The surface covered by this nanobody is mostly helical, a patch of aliphatic side chains bordered by charged ones, many of them acidic. It belongs to a DNA-binding transcriptional regulator of the PadR family from Halobacteria. All structures and binding effects described here are computed, not measured.

Target sequence: MYDLTGFQRDLLLVVAGLEEPHGLAIKEKMEDYYEKEVHHGRLYPNLDTLVEKGLIEKGERDKRTNYYTLTARGDREITDRQEWEGAYLSE

Starting nanobody: QVQLVETGGGLVQPGGSLRLSCAASGFTVSNIMIGWARQVPGKGLEWVSRIYPGGNAFYQDSVKGRFTISRDNAKSTVYLQMNSLKPEDTAVYYCAKLVLTHRTFGLLWGQGTQVTVSS

Predicted starting complex, target first:
Amino acid sequence: MYDLTGFQRDLLLVVAGLEEPHGLAIKEKMEDYYEKEVHHGRLYPNLDTLVEKGLIEKGERDKRTNYYTLTARGDREITDRQEWEGAYLSE
Amino acid sequence: QVQLVETGGGLVQPGGSLRLSCAASGFTVSNIMIGWARQVPGKGLEWVSRIYPGGNAFYQDSVKGRFTISRDNAKSTVYLQMNSLKPEDTAVYYCAKLVLTHRTFGLLWGQGTQVTVSS
Repeated sequence: MYDLTGFQRDLLLVVAGLEEPHGLAIKEKMEDYYEKEVHHGRLYPNLDTLVEKGLIEKGERDKRTNYYTLTARGDREITDRQEWEGAYLSE
Repeated sequence: QVQLVETGGGLVQPGGSLRLSCAASGFTVSNIMIGWARQVPGKGLEWVSRIYPGGNAFYQDSVKGRFTISRDNAKSTVYLQMNSLKPEDTAVYYCAKLVLTHRTFGLLWGQGTQVTVSS
């Protein structure tokens, strides 16, 4: 998690919170959260970085439609972060 | 109003089995991450298992092969089947869901159910 940008951390959580989202669904959720446009040229390179790091997987639903799913490593990154935050924010 | 209520805890001998239930109200269980965490006395919470909206399930290494998370959408319930229980599995088990709203990210927790594995 600490080797990710803030935008990449938010992307990871959005992918985890959606049912096998395609890029448009992720874009819309990020825009809702940020209350501003998230450009295609920012979104897809950062998703590809998460794929390259093994935190999400990119799949094909059909010939031209890609979807994303969380990997076991991606789940562990999220849960490790939550446990780390709990050590400082609890009590 | 969103609520999570855990049931199914108790005392069991090593090697035994329990099934925990997490009854959910006020949301759709298939549309959100739900999972189980446990608190061992004197330690922080640790995630045991999580199930995501796409149906993918993940497990802590120490429970992999022994525990199974599942959900029943018709009953709005998430289960944790715990087999081959060991004394180190003794903990309070909590159900939790992801909260991902317009400006909020966090977790909603149930009240917990005690699991004790002892001879």

Residues are numbered sequentially along each chain, not by an antibody scheme. Each round is compared with the parent sequence, the best design up to that point.

## Round 1: F105L

The CDR3 substitution F105L leaves predicted binding about the same. Neither the start nor the variant can be placed reliably on the target, so there are no contacts to compare, and F105 stays.

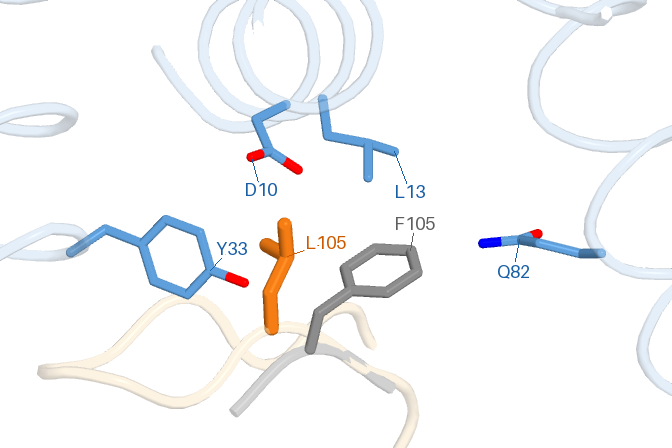
F105L near target D10, L13, Y33 and Q82, with the old side chain gray, the new one orange and target residues blue. Only one of the repeated predictions is pictured each time, with dashes for its possible hydrogen bonds; a bond that most other predictions lack is treated as absent in the text.

## Round 2: N56R

N56R, in CDR2, is predicted to boost binding. The nanobody now takes a defined position, with R56 hydrogen-bonded to the backbone of target L70. Arginine's reach and positive charge plausibly suit this acidic target. The substitution is carried forward.

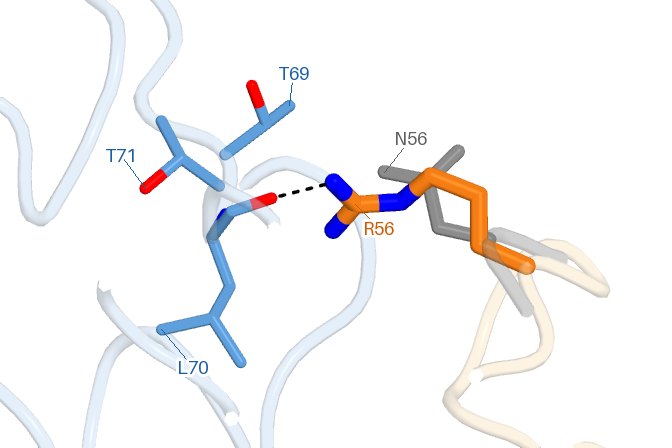
N56R beside target T69, L70 and T71.

## Round 3: R103K

R103K, in CDR3, makes no clear difference in silico. Arginine forms a salt bridge with target E35, whereas lysine only grazes target Y33. The contacts do not explain why losing the bridge costs so little. R103 remains.

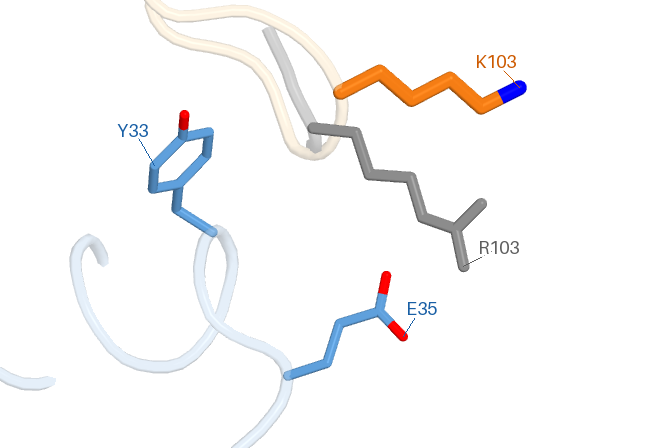
R103K with target Y33 and E35.

## Round 4: T101E and R103K

With T101E and R103K together in CDR3, the modelled interaction gets stronger. K103 now rests against target E35 and preserves the salt bridge. T101 brushes target D32 and Y33, but E101 has no consistent partner. Since R103K alone is neutral, the glutamate may act indirectly on the loop, although it is not tested alone. Both substitutions are kept.

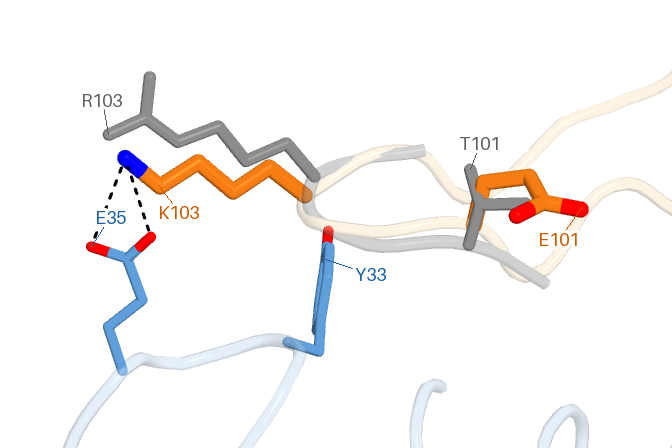
T101E and R103K with target Y33 and E35.

## Round 5: L100I

L100I, in CDR3, gives a poorer predicted binder. Leucine lies against target G17, while isoleucine leans on target K29 instead. Glycine leaves an open spot on the helix, which a side chain branched near its backbone may fill less well. L100 stays.

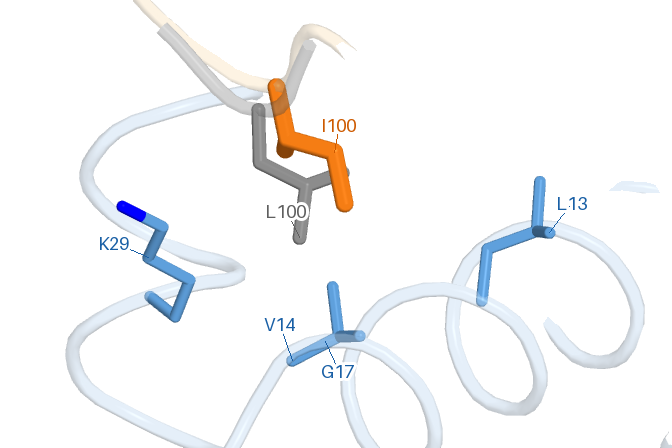
L100I among target L13, V14, G17 and K29.

## Round 6: R56H and F58R

The CDR2 pair R56H and F58R brings a large predicted loss. In the parent sequence, R56 bonds to the backbone of target L70 and F58 covers target T71, A72 and D75. The variant has no dependable placement, and either substitution could be responsible. Both are dropped.

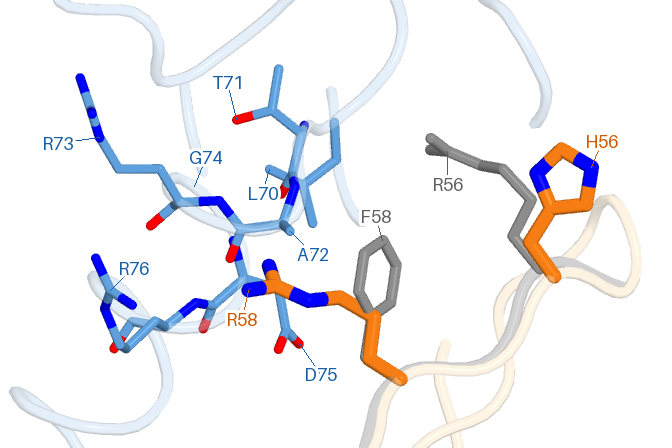
R56H and F58R laid onto the parent's pose, near target L70, T71, A72 and D75.

## Round 7: F105L

On the current parent sequence, F105L yields a predicted gain. Leucine keeps phenylalanine's contacts with target D10, V14 and Y33 and adds L13. Binder L98 also reaches target L13, L100 meets target L18, and N31 hydrogen-bonds to target E19, although H102 lets go of target E35. The smaller side chain seems to let CDR3 settle more snugly. Unlike in round 1, it is adopted: a substitution's value can depend on its background.

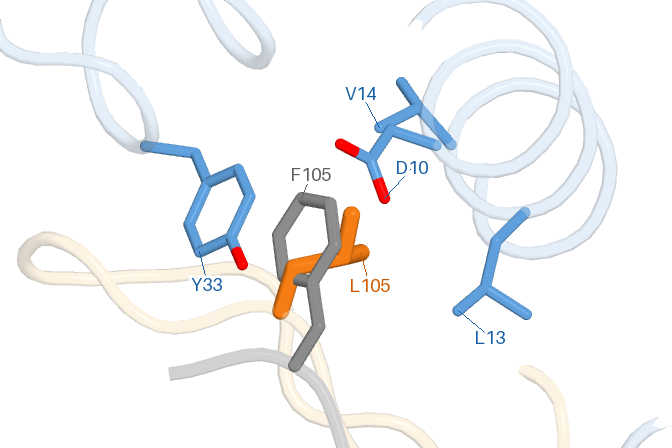
F105L against target D10, L13, V14 and Y33.

## Round 8: L105I

L105I underperforms in silico. Isoleucine holds target D10, L13 and Y33 but misses V14. Binder H102 regains target E35, while L98 loses target L13, and L100 loses target L18 and its backbone hydrogen bond to target K29. Leucine and isoleucine are isomers, so shape is the likely cause. L105 is retained.

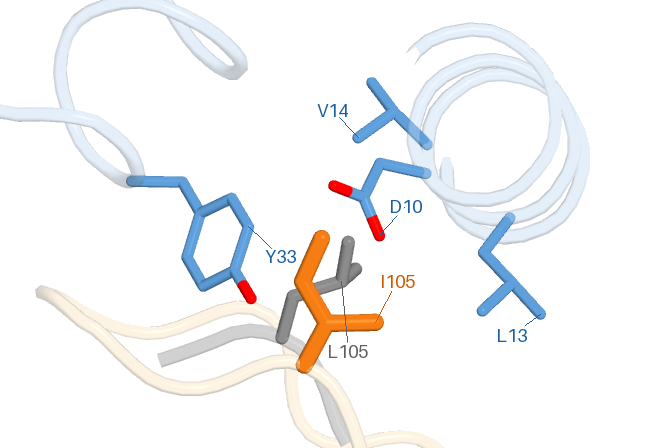
L105I against target D10, L13, V14 and Y33.

## Round 9: G54N

G54N, in CDR2, is predicted to diminish binding sharply. Glycine only skims target E19, while asparagine presses on target E20. Binder N31 and H102 lose their hydrogen bonds to target E19 and D32, respectively, and L98 leaves target L13. The turn may need glycine's small size or backbone freedom, and G54 stays.

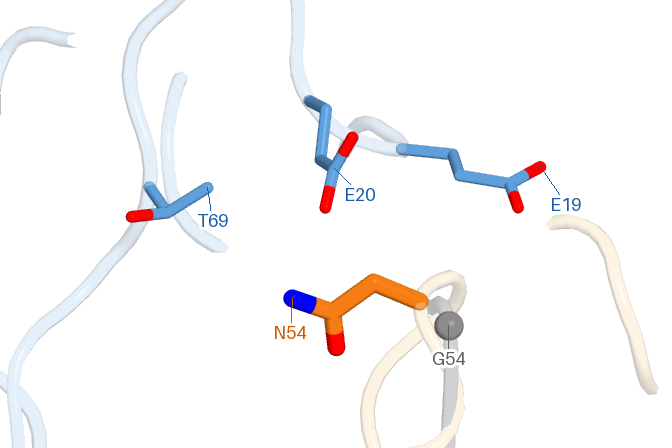
G54N near target E19, E20 and T69.

## Round 10: L98M and L107Q

With L98M and L107Q in CDR3, the modelled interaction gets much weaker. The nanobody sits differently: residue 98 moves from target L13 to Q82, and residue 107 leaves target Q82 without finding a stable partner. Disrupted hydrophobic packing is a plausible cause, but the two effects cannot be separated. Neither substitution is kept.

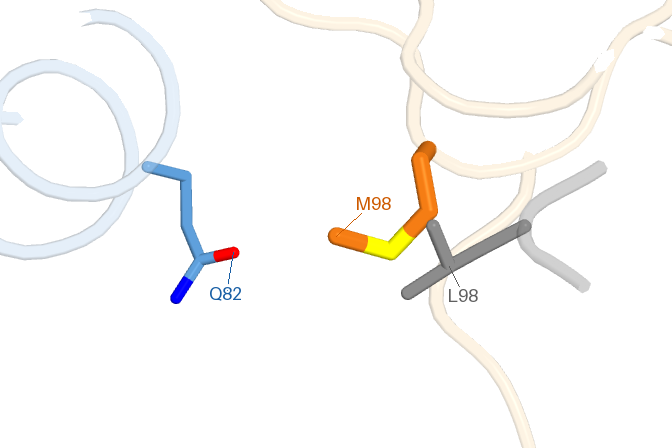
L98M near target Q82, with the parent binder laid onto the new pose.

## Round 11: P53R

P53R, in CDR2, makes a far poorer predicted binder. Proline fits against target G17, L18 and E19, of which arginine keeps only G17. The nanobody shifts, bringing its I32 onto target L13 and A16 and its R71 into a salt bridge with target E19. Binder N31 loses target E19, however, and W47 loses its packing on target T79 and Q82. The compact ring probably seats the loop better, and it remains.

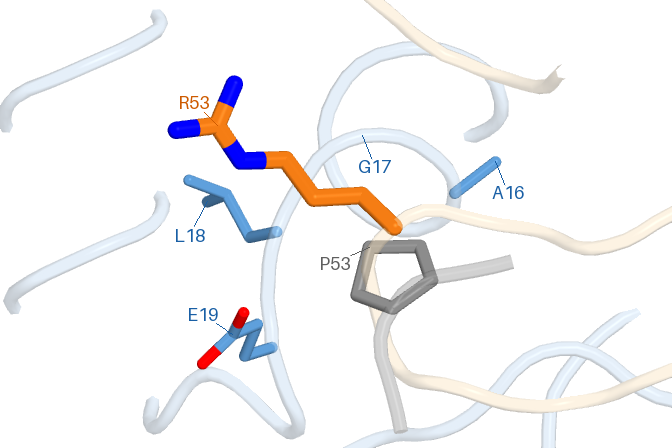
P53R beside target A16, G17, L18 and E19.

## Round 12: L107F

L107F, in CDR3, produces a large predicted gain. Leucine contacts target Q82, and phenylalanine spans both Q82 and L13. The ring apparently extends the hydrophobic cluster of binder L98 and L105, outweighing a lost hydrogen bond between binder W47 and target Q82. F107 joins the parent sequence.

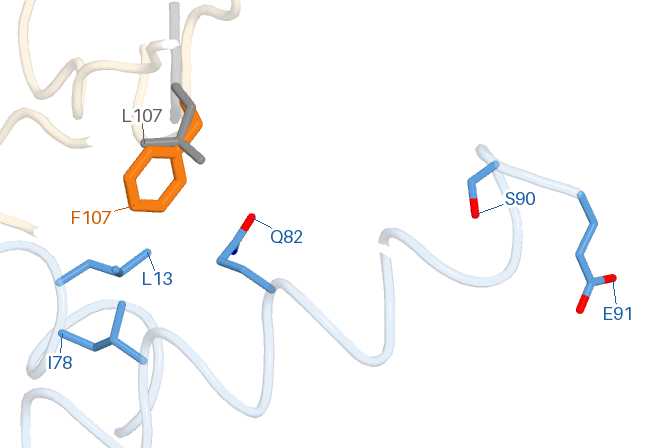
L107F with target L13, I78 and Q82.

## Round 13: L105W

L105W underperforms by a wide margin in silico. Tryptophan keeps target L13 but trades D10, V14 and Y33 for E83. As the nanobody moves, its I32 meets target L13, A16 and G17, and its W47 comes away from target Q82 and E83. The indole is probably too bulky for leucine's niche and is not adopted.

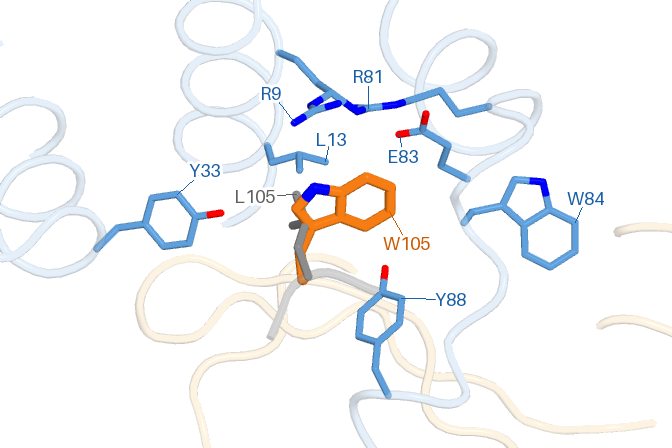
L105W near target L13, Y33 and E83, with the parent binder laid onto the new pose.

## Round 14: L100F

L100F greatly weakens the modelled interaction. The ring adds target L13 and V14 to leucine's contacts with G17, L18 and K29. Yet the backbones of binder residues 100 and 103 lose their hydrogen bonds to target K29 and D32, respectively. Extra packing may come at the price of loop geometry. L100 stays.

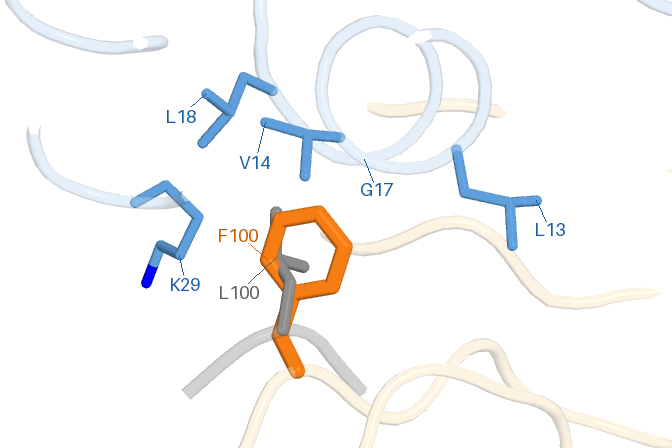
L100F among target L13, V14, G17, L18 and K29.

## Round 15: H102P and F107L

Combining H102P and F107L in CDR3 causes a large predicted loss. Proline lacks an amide hydrogen, and residue 102 loses its backbone hydrogen bond to target D32, now only brushing D32 and E35. Residue 107 gives up target L13. Nearby, binder L100 loses its bond to target K29, and K103 bonds differently to target D32. Reversing round 12 probably contributes, while proline's share is unknown. Both are discarded.

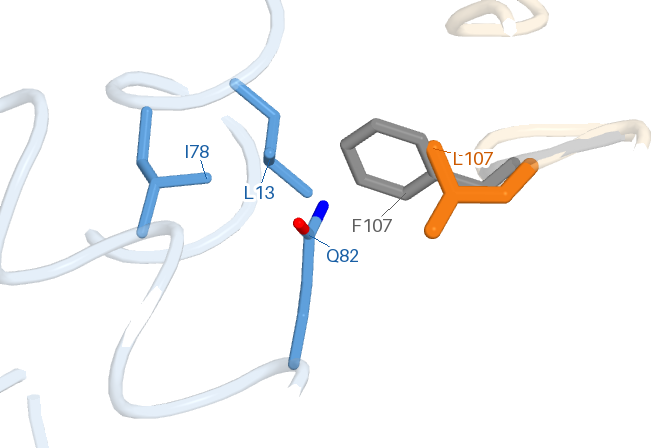
F107L with target L13, I78 and Q82.

## Round 16: L98E

L98E is predicted to diminish binding severely. Leucine rests on target L13, whereas the glutamate variant finds no well-defined position. Burying a charge in a hydrophobic cluster is likely to be costly, especially against an acidic target. L98 is retained.

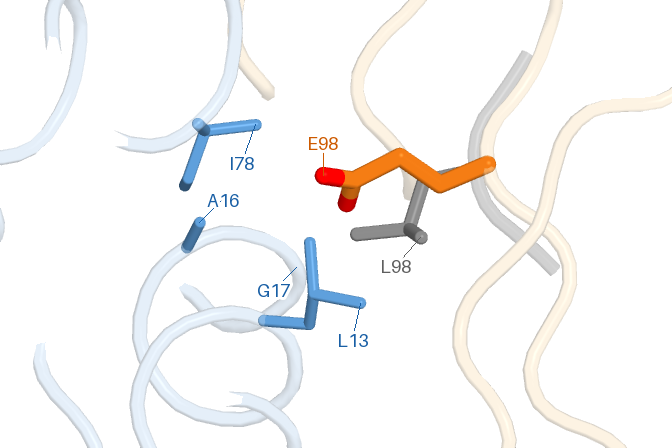
L98E laid onto the parent's pose, near target L13, A16, G17 and I78.

## Round 17: R50K and E101K

R50K in CDR2 with E101K in CDR3 gives a much poorer predicted binder. K50 keeps the salt bridge to target D75 and hydrogen-bonds to target T79, where arginine packs. Residue 101 hardly engages the target in either form. Binder H102 gains hydrogen bonds to target D32, but the backbones of L100 and K103 lose theirs to target K29 and D32. CDR3 may be rearranging, though neither substitution can be singled out. Both are dropped.

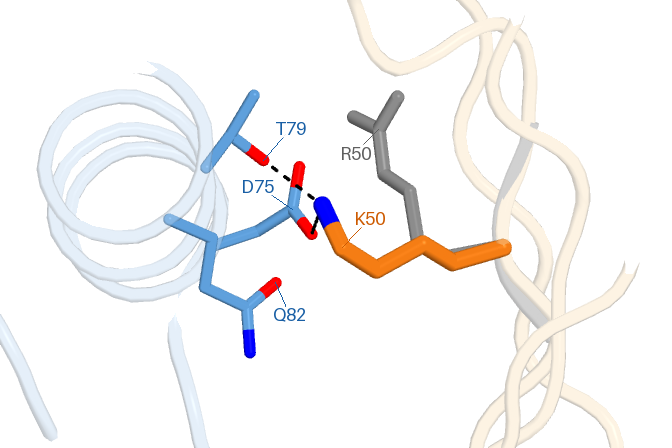
R50K with target D75, T79 and Q82.

## The resulting design

The best design carries N56R, T101E, R103K, F105L and L107F, and far outperforms the start in silico.

Final nanobody: QVQLVETGGGLVQPGGSLRLSCAASGFTVSNIMIGWARQVPGKGLEWVSRIYPGGRAFYQDSVKGRFTISRDNAKSTVYLQMNSLKPEDTAVYYCAKLVLEHKTLGFLWGQGTQVTVSS

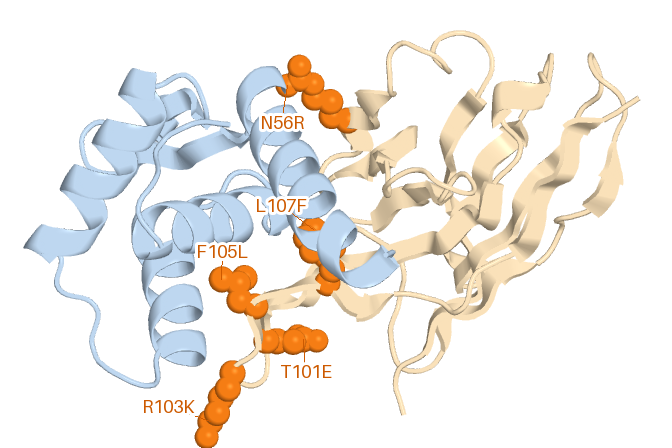
The final complex, with the target pale blue, the binder pale orange and side chains that differ from the start as orange spheres.

## What the target asks of a binder

The predictions favor a closely fitted hydrophobic CDR3 over target L13, V14, G17 and L18, with leucines at binder positions 98, 100 and 105 and phenylalanine at 107. At its rim, the loop's backbone bonds to target K29 and D32, and K103, favored alongside E101, pairs with target E35.

In CDR2, they favor compact P53 and G54 near target E19, with R50, Y52 and F58 gathered around target D75. Arginine is preferred at 56, although its bond to target L70 is not among the final contacts. Binder N31 bonds to target E19, while framework W47 lies on target T79, Q82 and E83, and Q39 bonds to target S90.

The predictions disfavor isoleucine or aromatic bulk at 100 and 105, a negative charge at 98, and larger residues at 53 and 54. Added contacts are not expected to help when they cost the CDR3 backbone its hydrogen bonds or pull W47 from its helix.